Scientist: Which surface of coactosin-like protein does this nanobody cover?

Colleague: The edge of a sheet, with a neighbouring helix and loops. All the structures and outcomes here are computed predictions; none comes from an assay.

Scientist: The target is: MVAVDRDGLFSAYEAVRDDKTEEEWALFGYDDSNTVVHLKSGSQYDDFLTELKDEERCYAYLRIQSGDELSKRAKFVFVAWIGENVSGMKKAKVGTDKSSVKAVLKNFAIEISTGEKHELELEEVRAAVRKAGGANYGTGQ

The starting nanobody is: DVQLVESGGGLVQPGGSLRLSCAASESIFSGYTMAWYRQGPGEQRELVAVIYSGGLTRYADSVKGRFTISRDNAKNMVYLLMSNLRPEDTAVYYCNRQNRGPWGQGTQVTVSS

The predicted pose of the binder on its target:
Amino acid sequence: MVAVDRDGLFSAYEAVRDDKTEEEWALFGYDDSNTVVHLKSGSQYDDFLTELKDEERCYAYLRIQSGDELSKRAKFVFVAWIGENVSGMKKAKVGTDKSSVKAVLKNFAIEISTGEKHELELEEVRAAVRKAGGANYGTGQ
Amino acid sequence: DVQLVESGGGLVQPGGSLRLSCAASESIFSGYTMAWYRQGPGEQRELVAVIYSGGLTRYADSVKGRFTISRDNAKNMVYLLMSNLRPEDTAVYYCNRQNRGPWGQGTQVTVSS
Repeated sequence: MVAVDRDGLFSAYEAVRDDKTEEEWALFGYDDSNTVVHLKSGSQYDDFLTELKDEERCYAYLRIQSGDELSKRAKFVFVAWIGENVSGMKKAKVGTDKSSVKAVLKNFAIEISTGEKHELELEEVRAAVRKAGGANYGTGQ
Repeated sequence: DVQLVESGGGLVQPGGSLRLSCAASESIFSGYTMAWYRQGPGEQRELVAVIYSGGLTRYADSVKGRFTISRDNAKNMVYLLMSNLRPEDTAVYYCNRQNRGPWGQGTQVTVSS
């Protein structure tokens, strides 16, 4: 079971959820003792994308505006980022560790696990959030 | 890879005060959580205080009420004001981005009885 700085993670998570803060995303990662800690938060989505490195693994909690002009609302997204150059052992460890991270970062609409920045472009994430919100075109059932 | 430079340590009597400083390049301070750690003789490095990007702070129980962490993002500085120092506070103090390399040389604080 991975060690997690629960107080640090929860504080950053609550700040992202709080409508009164400007924090729109929070980044979490492994410290040198392999404890998952809060690293950085920010308000600009492009800044979040620049933090994602092919050599690193990390987790994120994102605030995403979703809906049409008349019913916009915040939705929250959990991300497990696994850079393409991360060792196989570290990649496998993310798969087992993320449950411990999600135990603190509990409330989100969707989870995205990826090493491809394209999947985390803002419009791609918004589309994924809308799809999870229940439109079931194509089956009609 | 950014260097972190700690300063402000020294020899002080029990009950005394010191202010530690941590300087880093401009590129790493905005938005980051920063922390102070200490390592006493024969001990593992332990977390002392945390300051989040939004300014919220957290302290180890052993230093609550005696130490204050603060930051000045415009100067890329983090500070640790230590009051009512005790012999058990003797350690090398480091600042860091949440226990992730690289580490600076640290600054020695010695509280002699």

Numbering runs sequentially along each chain, without an antibody scheme. What touches what?

Colleague: The binder's CDR1 pairs with the target strand spanning L39 to S41. CDR2 reaches the helix around target G8, and CDR3 lies by target Y30 to S33.

Scientist: The first step is S53V, in CDR2, where the serine hydrogen-bonds to target E23. Does it raise, lower or preserve binding?

Colleague: It lowers predicted binding sharply, and no reliable pose emerges. Valine cannot donate that bond, and its branched shape may fit poorly.

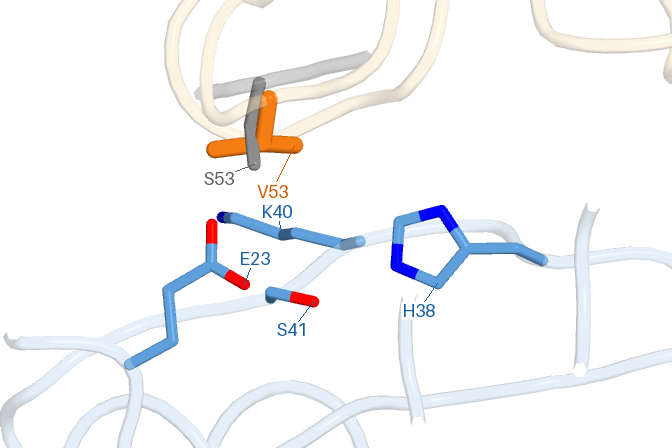
S53V laid onto the earlier pose near target E23 and H38, with the old side chain gray, the new one orange and target residues blue. The close-ups each come from a single predicted structure, whose polar contacts are dashed; only those that persist from model to model count as bonds in the text.

Scientist: Binder Y52 rests against target G8 and S11. Should I expect Y52M to leave binding intact or change it?

Colleague: Expect a large change for the better. Methionine keeps those contacts and adds target A12 and H38, while binder Y32 gains a hydrogen bond to target E51. A flexible chain probably fits between helix and strand better than a rigid ring. Y52M enters the working design.

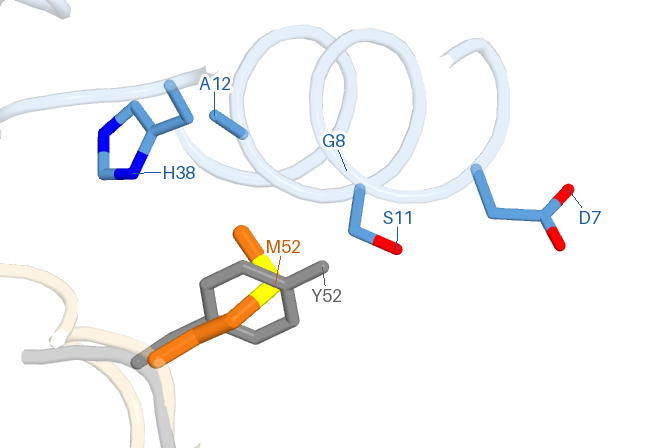
Y52M beside target G8, S11, A12 and H38.

Scientist: What does S53H do to affinity, replacing the serine bonded to target E23?

Colleague: It lowers predicted affinity greatly. Histidine finds no stable partner, although binder Y32 now leans on target L39. With methionine next door, the ring apparently cannot make up for the lost bond.

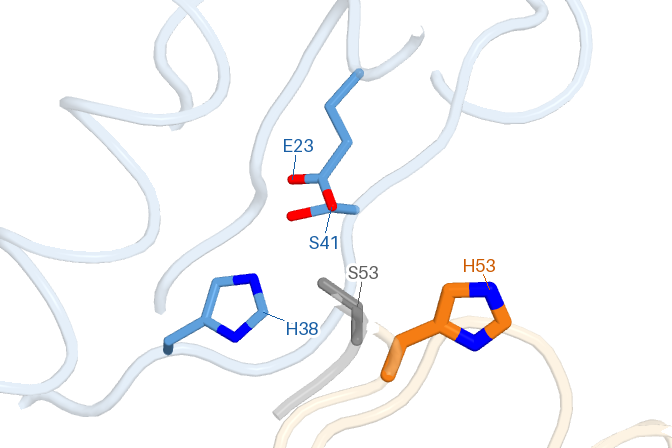
S53H with target E23, H38 and S41.

Scientist: Characterise Y32R/G101R. In CDR1, Y32 lies against target K40 and bonds to E51; in CDR3, G101 makes a backbone hydrogen bond to target D32.

Colleague: Severely impaired binding is predicted, with no trustworthy pose. Arginine could be repelled by target K40, or the loop may need glycine's flexibility. Either mutation could be responsible.

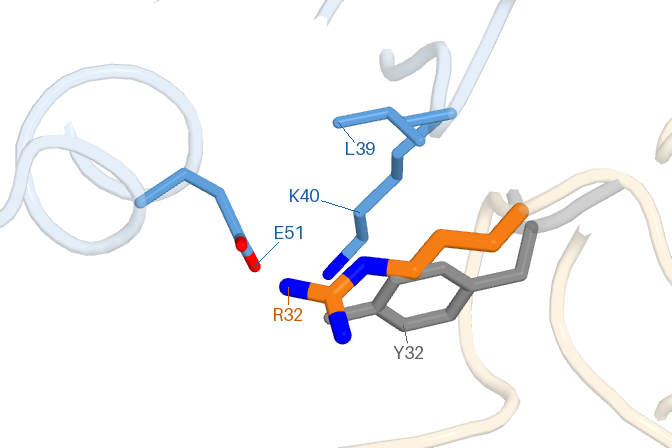
Y32R laid onto the earlier pose, near target L39, K40 and E51.

Scientist: Binder T33 hydrogen-bonds to target H38 and pairs backbones with L39. If the working design acquires T33S, which way does binding move?

Colleague: Far downward, in the prediction. Serine keeps both interactions, so the contacts don't explain it. Threonine's methyl group may help hold the backbone extended for strand pairing.

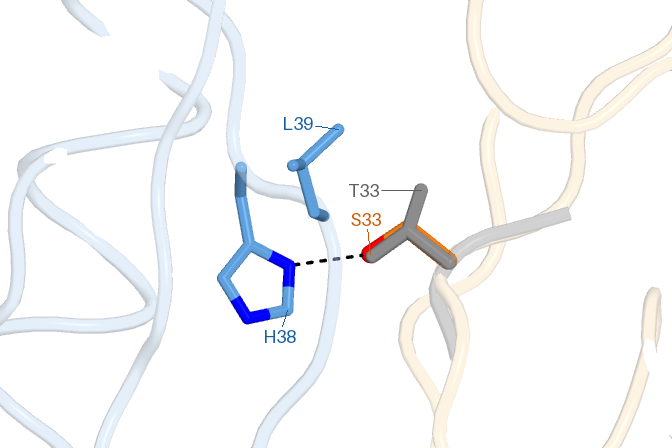
T33S against target H38 and L39.

Scientist: Binder G31, in CDR1, pairs its backbone with target S41. Does G31P raise, lower or preserve binding?

Colleague: It lowers modelled binding steeply. The bond disappears, and proline only grazes target K40. Proline has no amide hydrogen and restricts the backbone, which probably spoils the pairing.

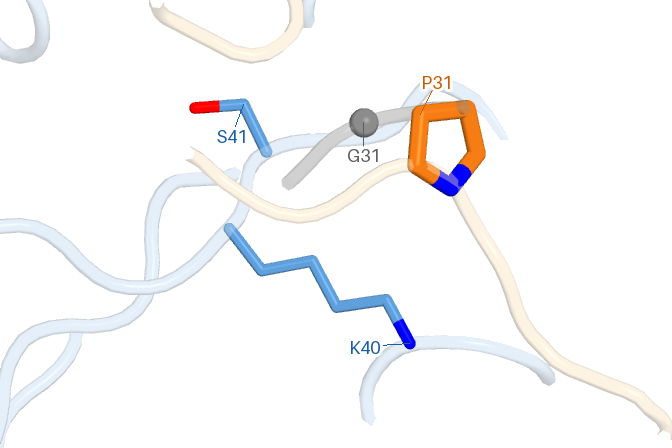
G31P near target K40 and S41.

Scientist: Would T33I, at the threonine bonded to target H38 and L39, leave binding intact?

Colleague: It changes predicted binding much for the worse, leaving no credible pose. Isoleucine keeps the branching but adds bulk and lacks the hydroxyl. Taken with serine, that suggests both shape and hydrogen bonding matter.

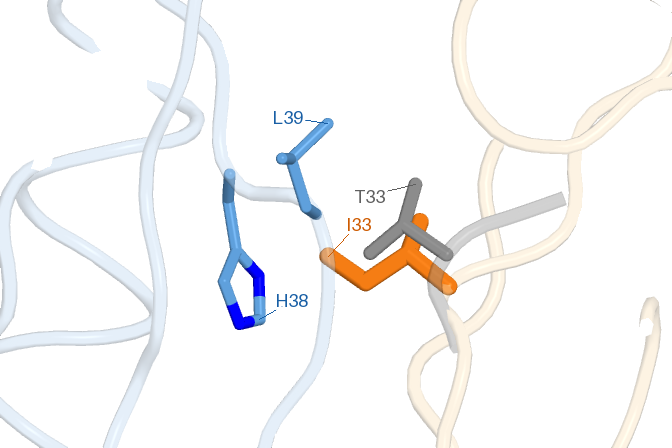
T33I beside target H38 and L39.

Scientist: T33N/N99A replaces that same threonine and CDR3's N99, which rests on target D31 and bonds to target D32 and S33. What happens to affinity?

Colleague: Computed affinity falls a long way, and the pose is uncertain. Asparagine has a different geometry from threonine, and alanine offers no side-chain hydrogen bond. Their effects can't be separated.

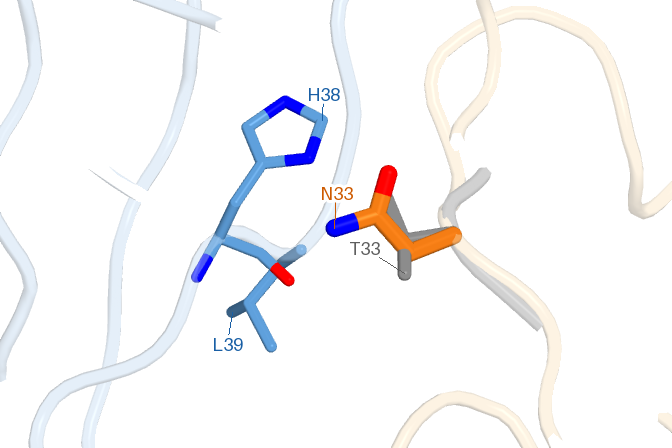
T33N laid onto the earlier pose, with target H38 and L39.

Scientist: Characterise M52Q/S53H. The methionine touches target G8, S11, A12 and H38, and the serine bonds to E23.

Colleague: Improved binding is predicted, and both mutations carry forward. Glutamine hydrogen-bonds to the backbone of target G8 and packs against G8 and H38, while histidine just brushes E23. Binder N99 adds packing and a hydrogen bond at target D32, and binder Q98 leaves target V37.

Scientist: Yet S53H alone did badly.

Colleague: That variant differs from this one only at binder position 52, so glutamine suits histidine better than methionine does, perhaps because its new bond anchors the loop. Whether histidine itself helps is unknown.

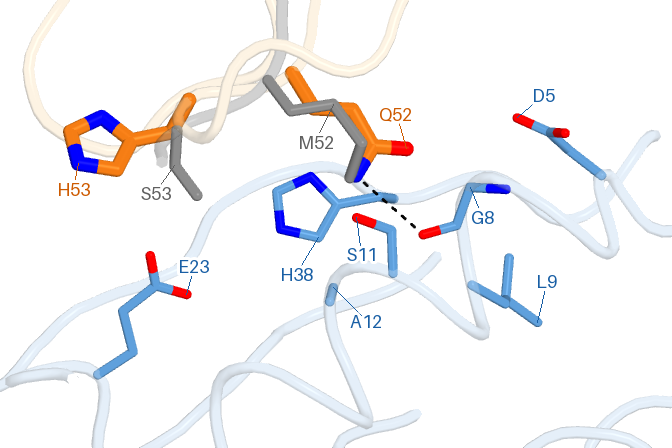
M52Q/S53H near target G8, S11, A12, E23 and H38.

Scientist: Binder T33 still holds target H38 and L39, and R100, in CDR3, now forms a salt bridge with target E56. Where would T33Y/R100D move binding?

Colleague: Steeply downward, the prediction says, with no dependable pose. Tyrosine may crowd the paired strands, and aspartate would put a negative charge by target E56. Either could suffice.

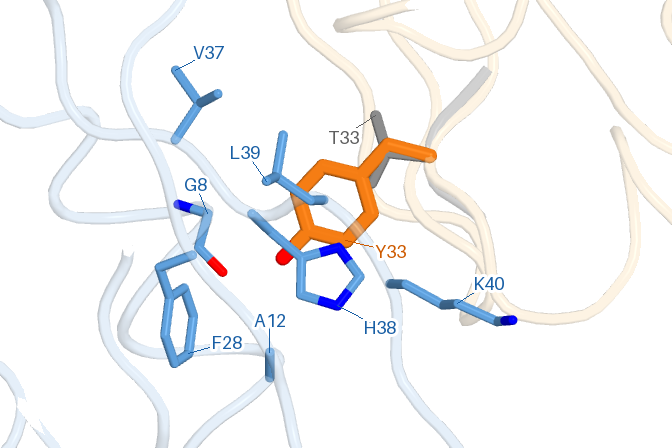
T33Y laid onto the earlier pose, among target G8, A12, H38 and L39.

Scientist: Binder G31 pairs with target S41, and Q98, in CDR3, bonds to the backbone of target H38. Does G31E/Q98D raise, lower or preserve binding?

Colleague: It lowers predicted binding heavily, and no pose is convincing. Glycine's position may have no room for a side chain, and aspartate would face a backbone it may be poorly placed to bond with.

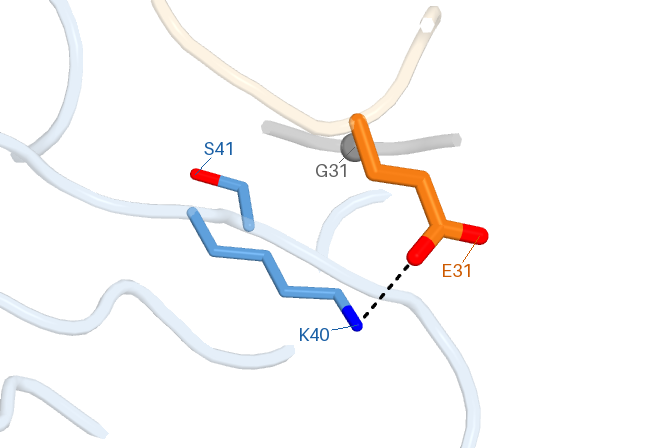
G31E near target K40 and S41.

Scientist: Should I expect T33Y/L56F to change binding? The threonine grips target H38 and L39, and binder L56, in CDR2, rests on target D7.

Colleague: Expect it to become much worse, with the pose unresolved. Both variants with tyrosine here fare badly, which fits crowding, though phenylalanine could contribute.

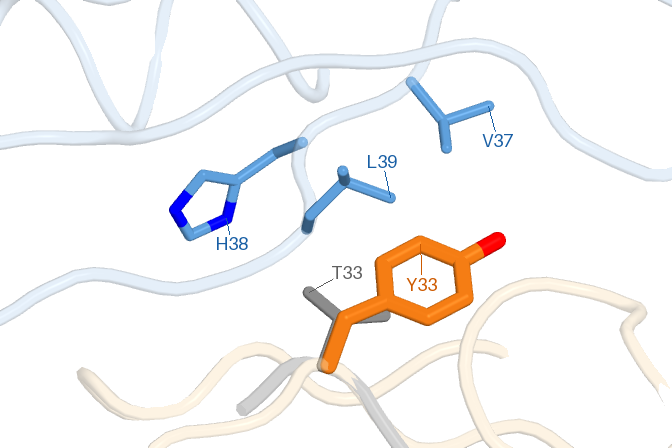
T33Y with target V37, H38 and L39.

Scientist: What does S30K/Q98L do to affinity? Binder S30, in CDR1, only skims target K40, and Q98 bonds to the backbone of target H38.

Colleague: It raises predicted affinity, and both join the working design. Lysine likewise skims K40. Leucine gives up the hydrogen bond and lightly touches target V37, H38 and L39, while binder T33 gains packing on L39. A nonpolar neighbour may help the strands settle together, but neither mutation can claim the gain alone.

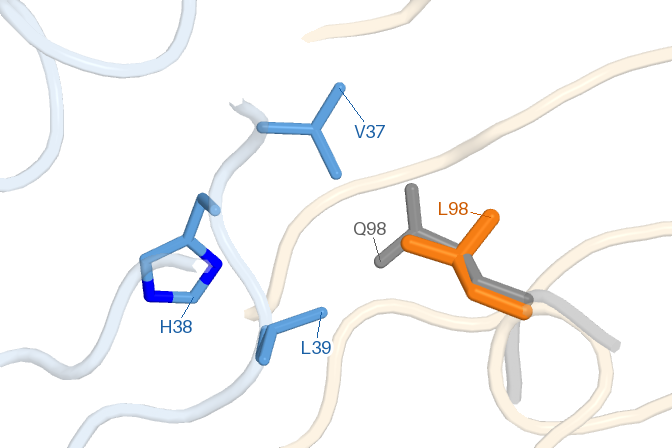
Q98L beside target V37, H38 and L39.

Scientist: Characterise Y32F, where the binder's tyrosine lies on target K40 and hydrogen-bonds to E51.

Colleague: Essentially unchanged binding is predicted. Phenylalanine packs against both K40 and E51, suggesting that the ring matters more than the hydroxyl. The working design keeps tyrosine.

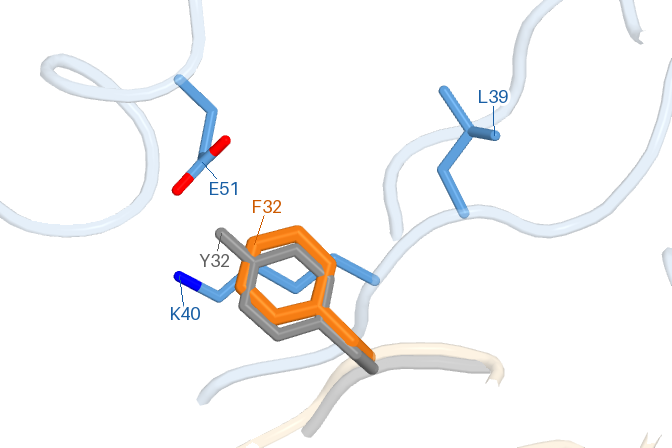
Y32F near target L39, K40 and E51.

Scientist: Suppose it acquires T33W/L56F, replacing the threonine on target H38 and L39 and the leucine on target D7. Which way does binding go?

Colleague: Well down in the model, without a reliable pose. Tryptophan is probably too large for this closely paired spot. L56F never appears alone, so its own effect stays unclear.

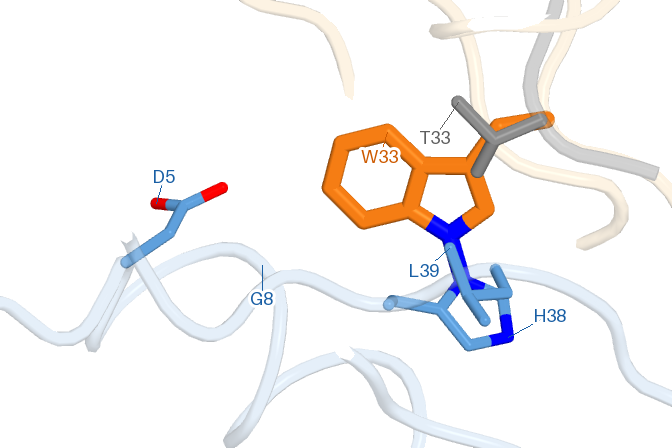
T33W with target D5, G8, H38 and L39.

Scientist: Binder Y32 contacts target K40 and E51, and L98 lightly touches target V37 to L39. Does Y32R/L98S raise, lower or preserve binding?

Colleague: It lowers predicted binding greatly, and the pose is again doubtful. Arginine trades the ring for a positive charge beside K40, while serine removes nonpolar surface. Both Y32R variants do poorly, but each carries another mutation.

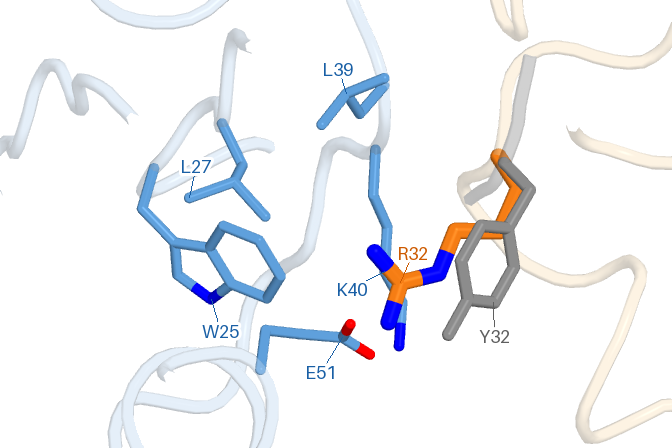
Y32R laid onto the earlier pose, among target W25, L39, K40 and E51.

Scientist: Would G31I/T33A leave binding intact? Those binder residues pair with the backbones of target S41 and L39, and the threonine also bonds to H38.

Colleague: It is predicted to get far worse, with no settled pose. Isoleucine adds bulk at one end of the pairing, and alanine loses hydroxyl and branching at the other. Either might loosen it.

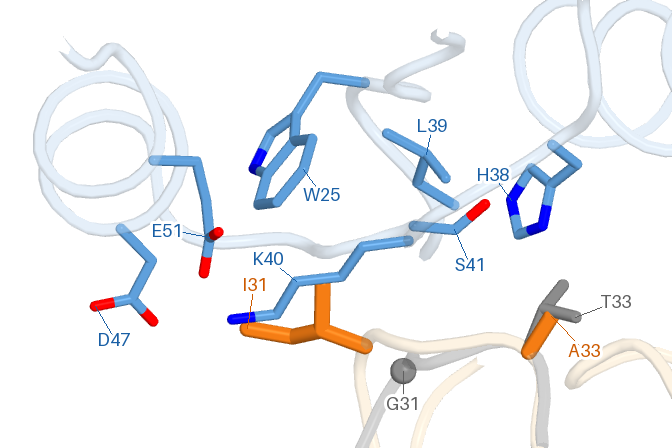
G31I/T33A laid onto the earlier pose, along target H38, L39, K40 and S41.

Scientist: And what does G31R alone do to affinity, at the glycine paired with target S41?

Colleague: It lowers computed affinity sharply, and no pose inspires confidence. Every variant that replaces this glycine suffers, whatever the charge, which suggests a need for minimal size or a backbone shape that glycine adopts easily.

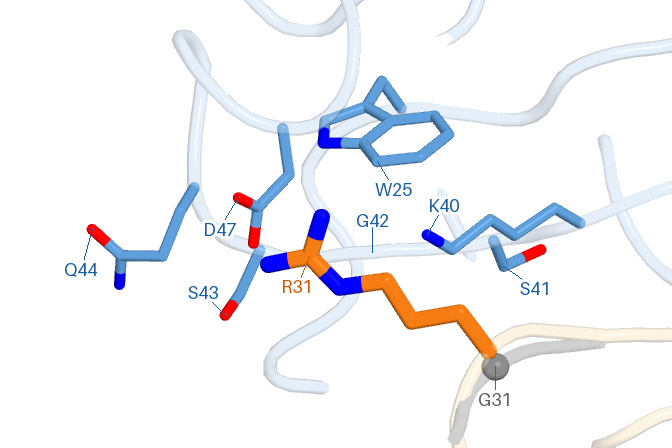
G31R laid onto the earlier pose, near target W25, K40, S41 and D47.

Scientist: Which design is best overall?

Colleague: The one carrying S30K/Y52Q/S53H/Q98L. It is predicted to bind far better than the start, with a confidently modelled interface.

Its sequence is: DVQLVESGGGLVQPGGSLRLSCAASESIFKGYTMAWYRQGPGEQRELVAVIQHGGLTRYADSVKGRFTISRDNAKNMVYLLMSNLRPEDTAVYYCNRLNRGPWGQGTQVTVSS

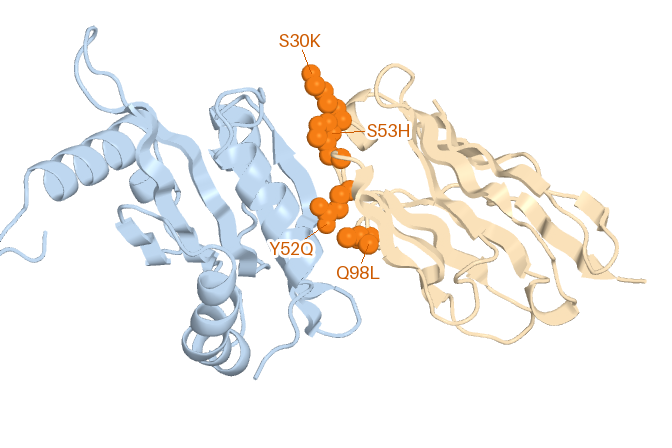
The whole final complex, with the target pale blue, the binder pale orange and the side chains that differ from the start as orange spheres.

Scientist: So what does this target want from a binder?

Colleague: Above all, the predictions favor a CDR1 that pairs with the target's strand edge: glycine at 31 opposite target S41, an aromatic ring at 32 against target K40 and E51, and threonine at 33 on target H38 and L39. At binder position 52 they favor a flexible chain reaching target G8 and H38, with glutamine preferred when 53 is histidine. Lysine at 30 and leucine at 98 are supported only as a pair.

Around that core, binder R58 and R100 form salt bridges with target D5 and E56, while binder L56 and N99 meet target D7 and D32, though none is varied alone. The predictions argue against replacing binder G31 or T33, even conservatively, and against changing S53 without regard to its neighbour. More tentatively, they disfavor arginine at binder position 32 and acidic residues at 98 and 100.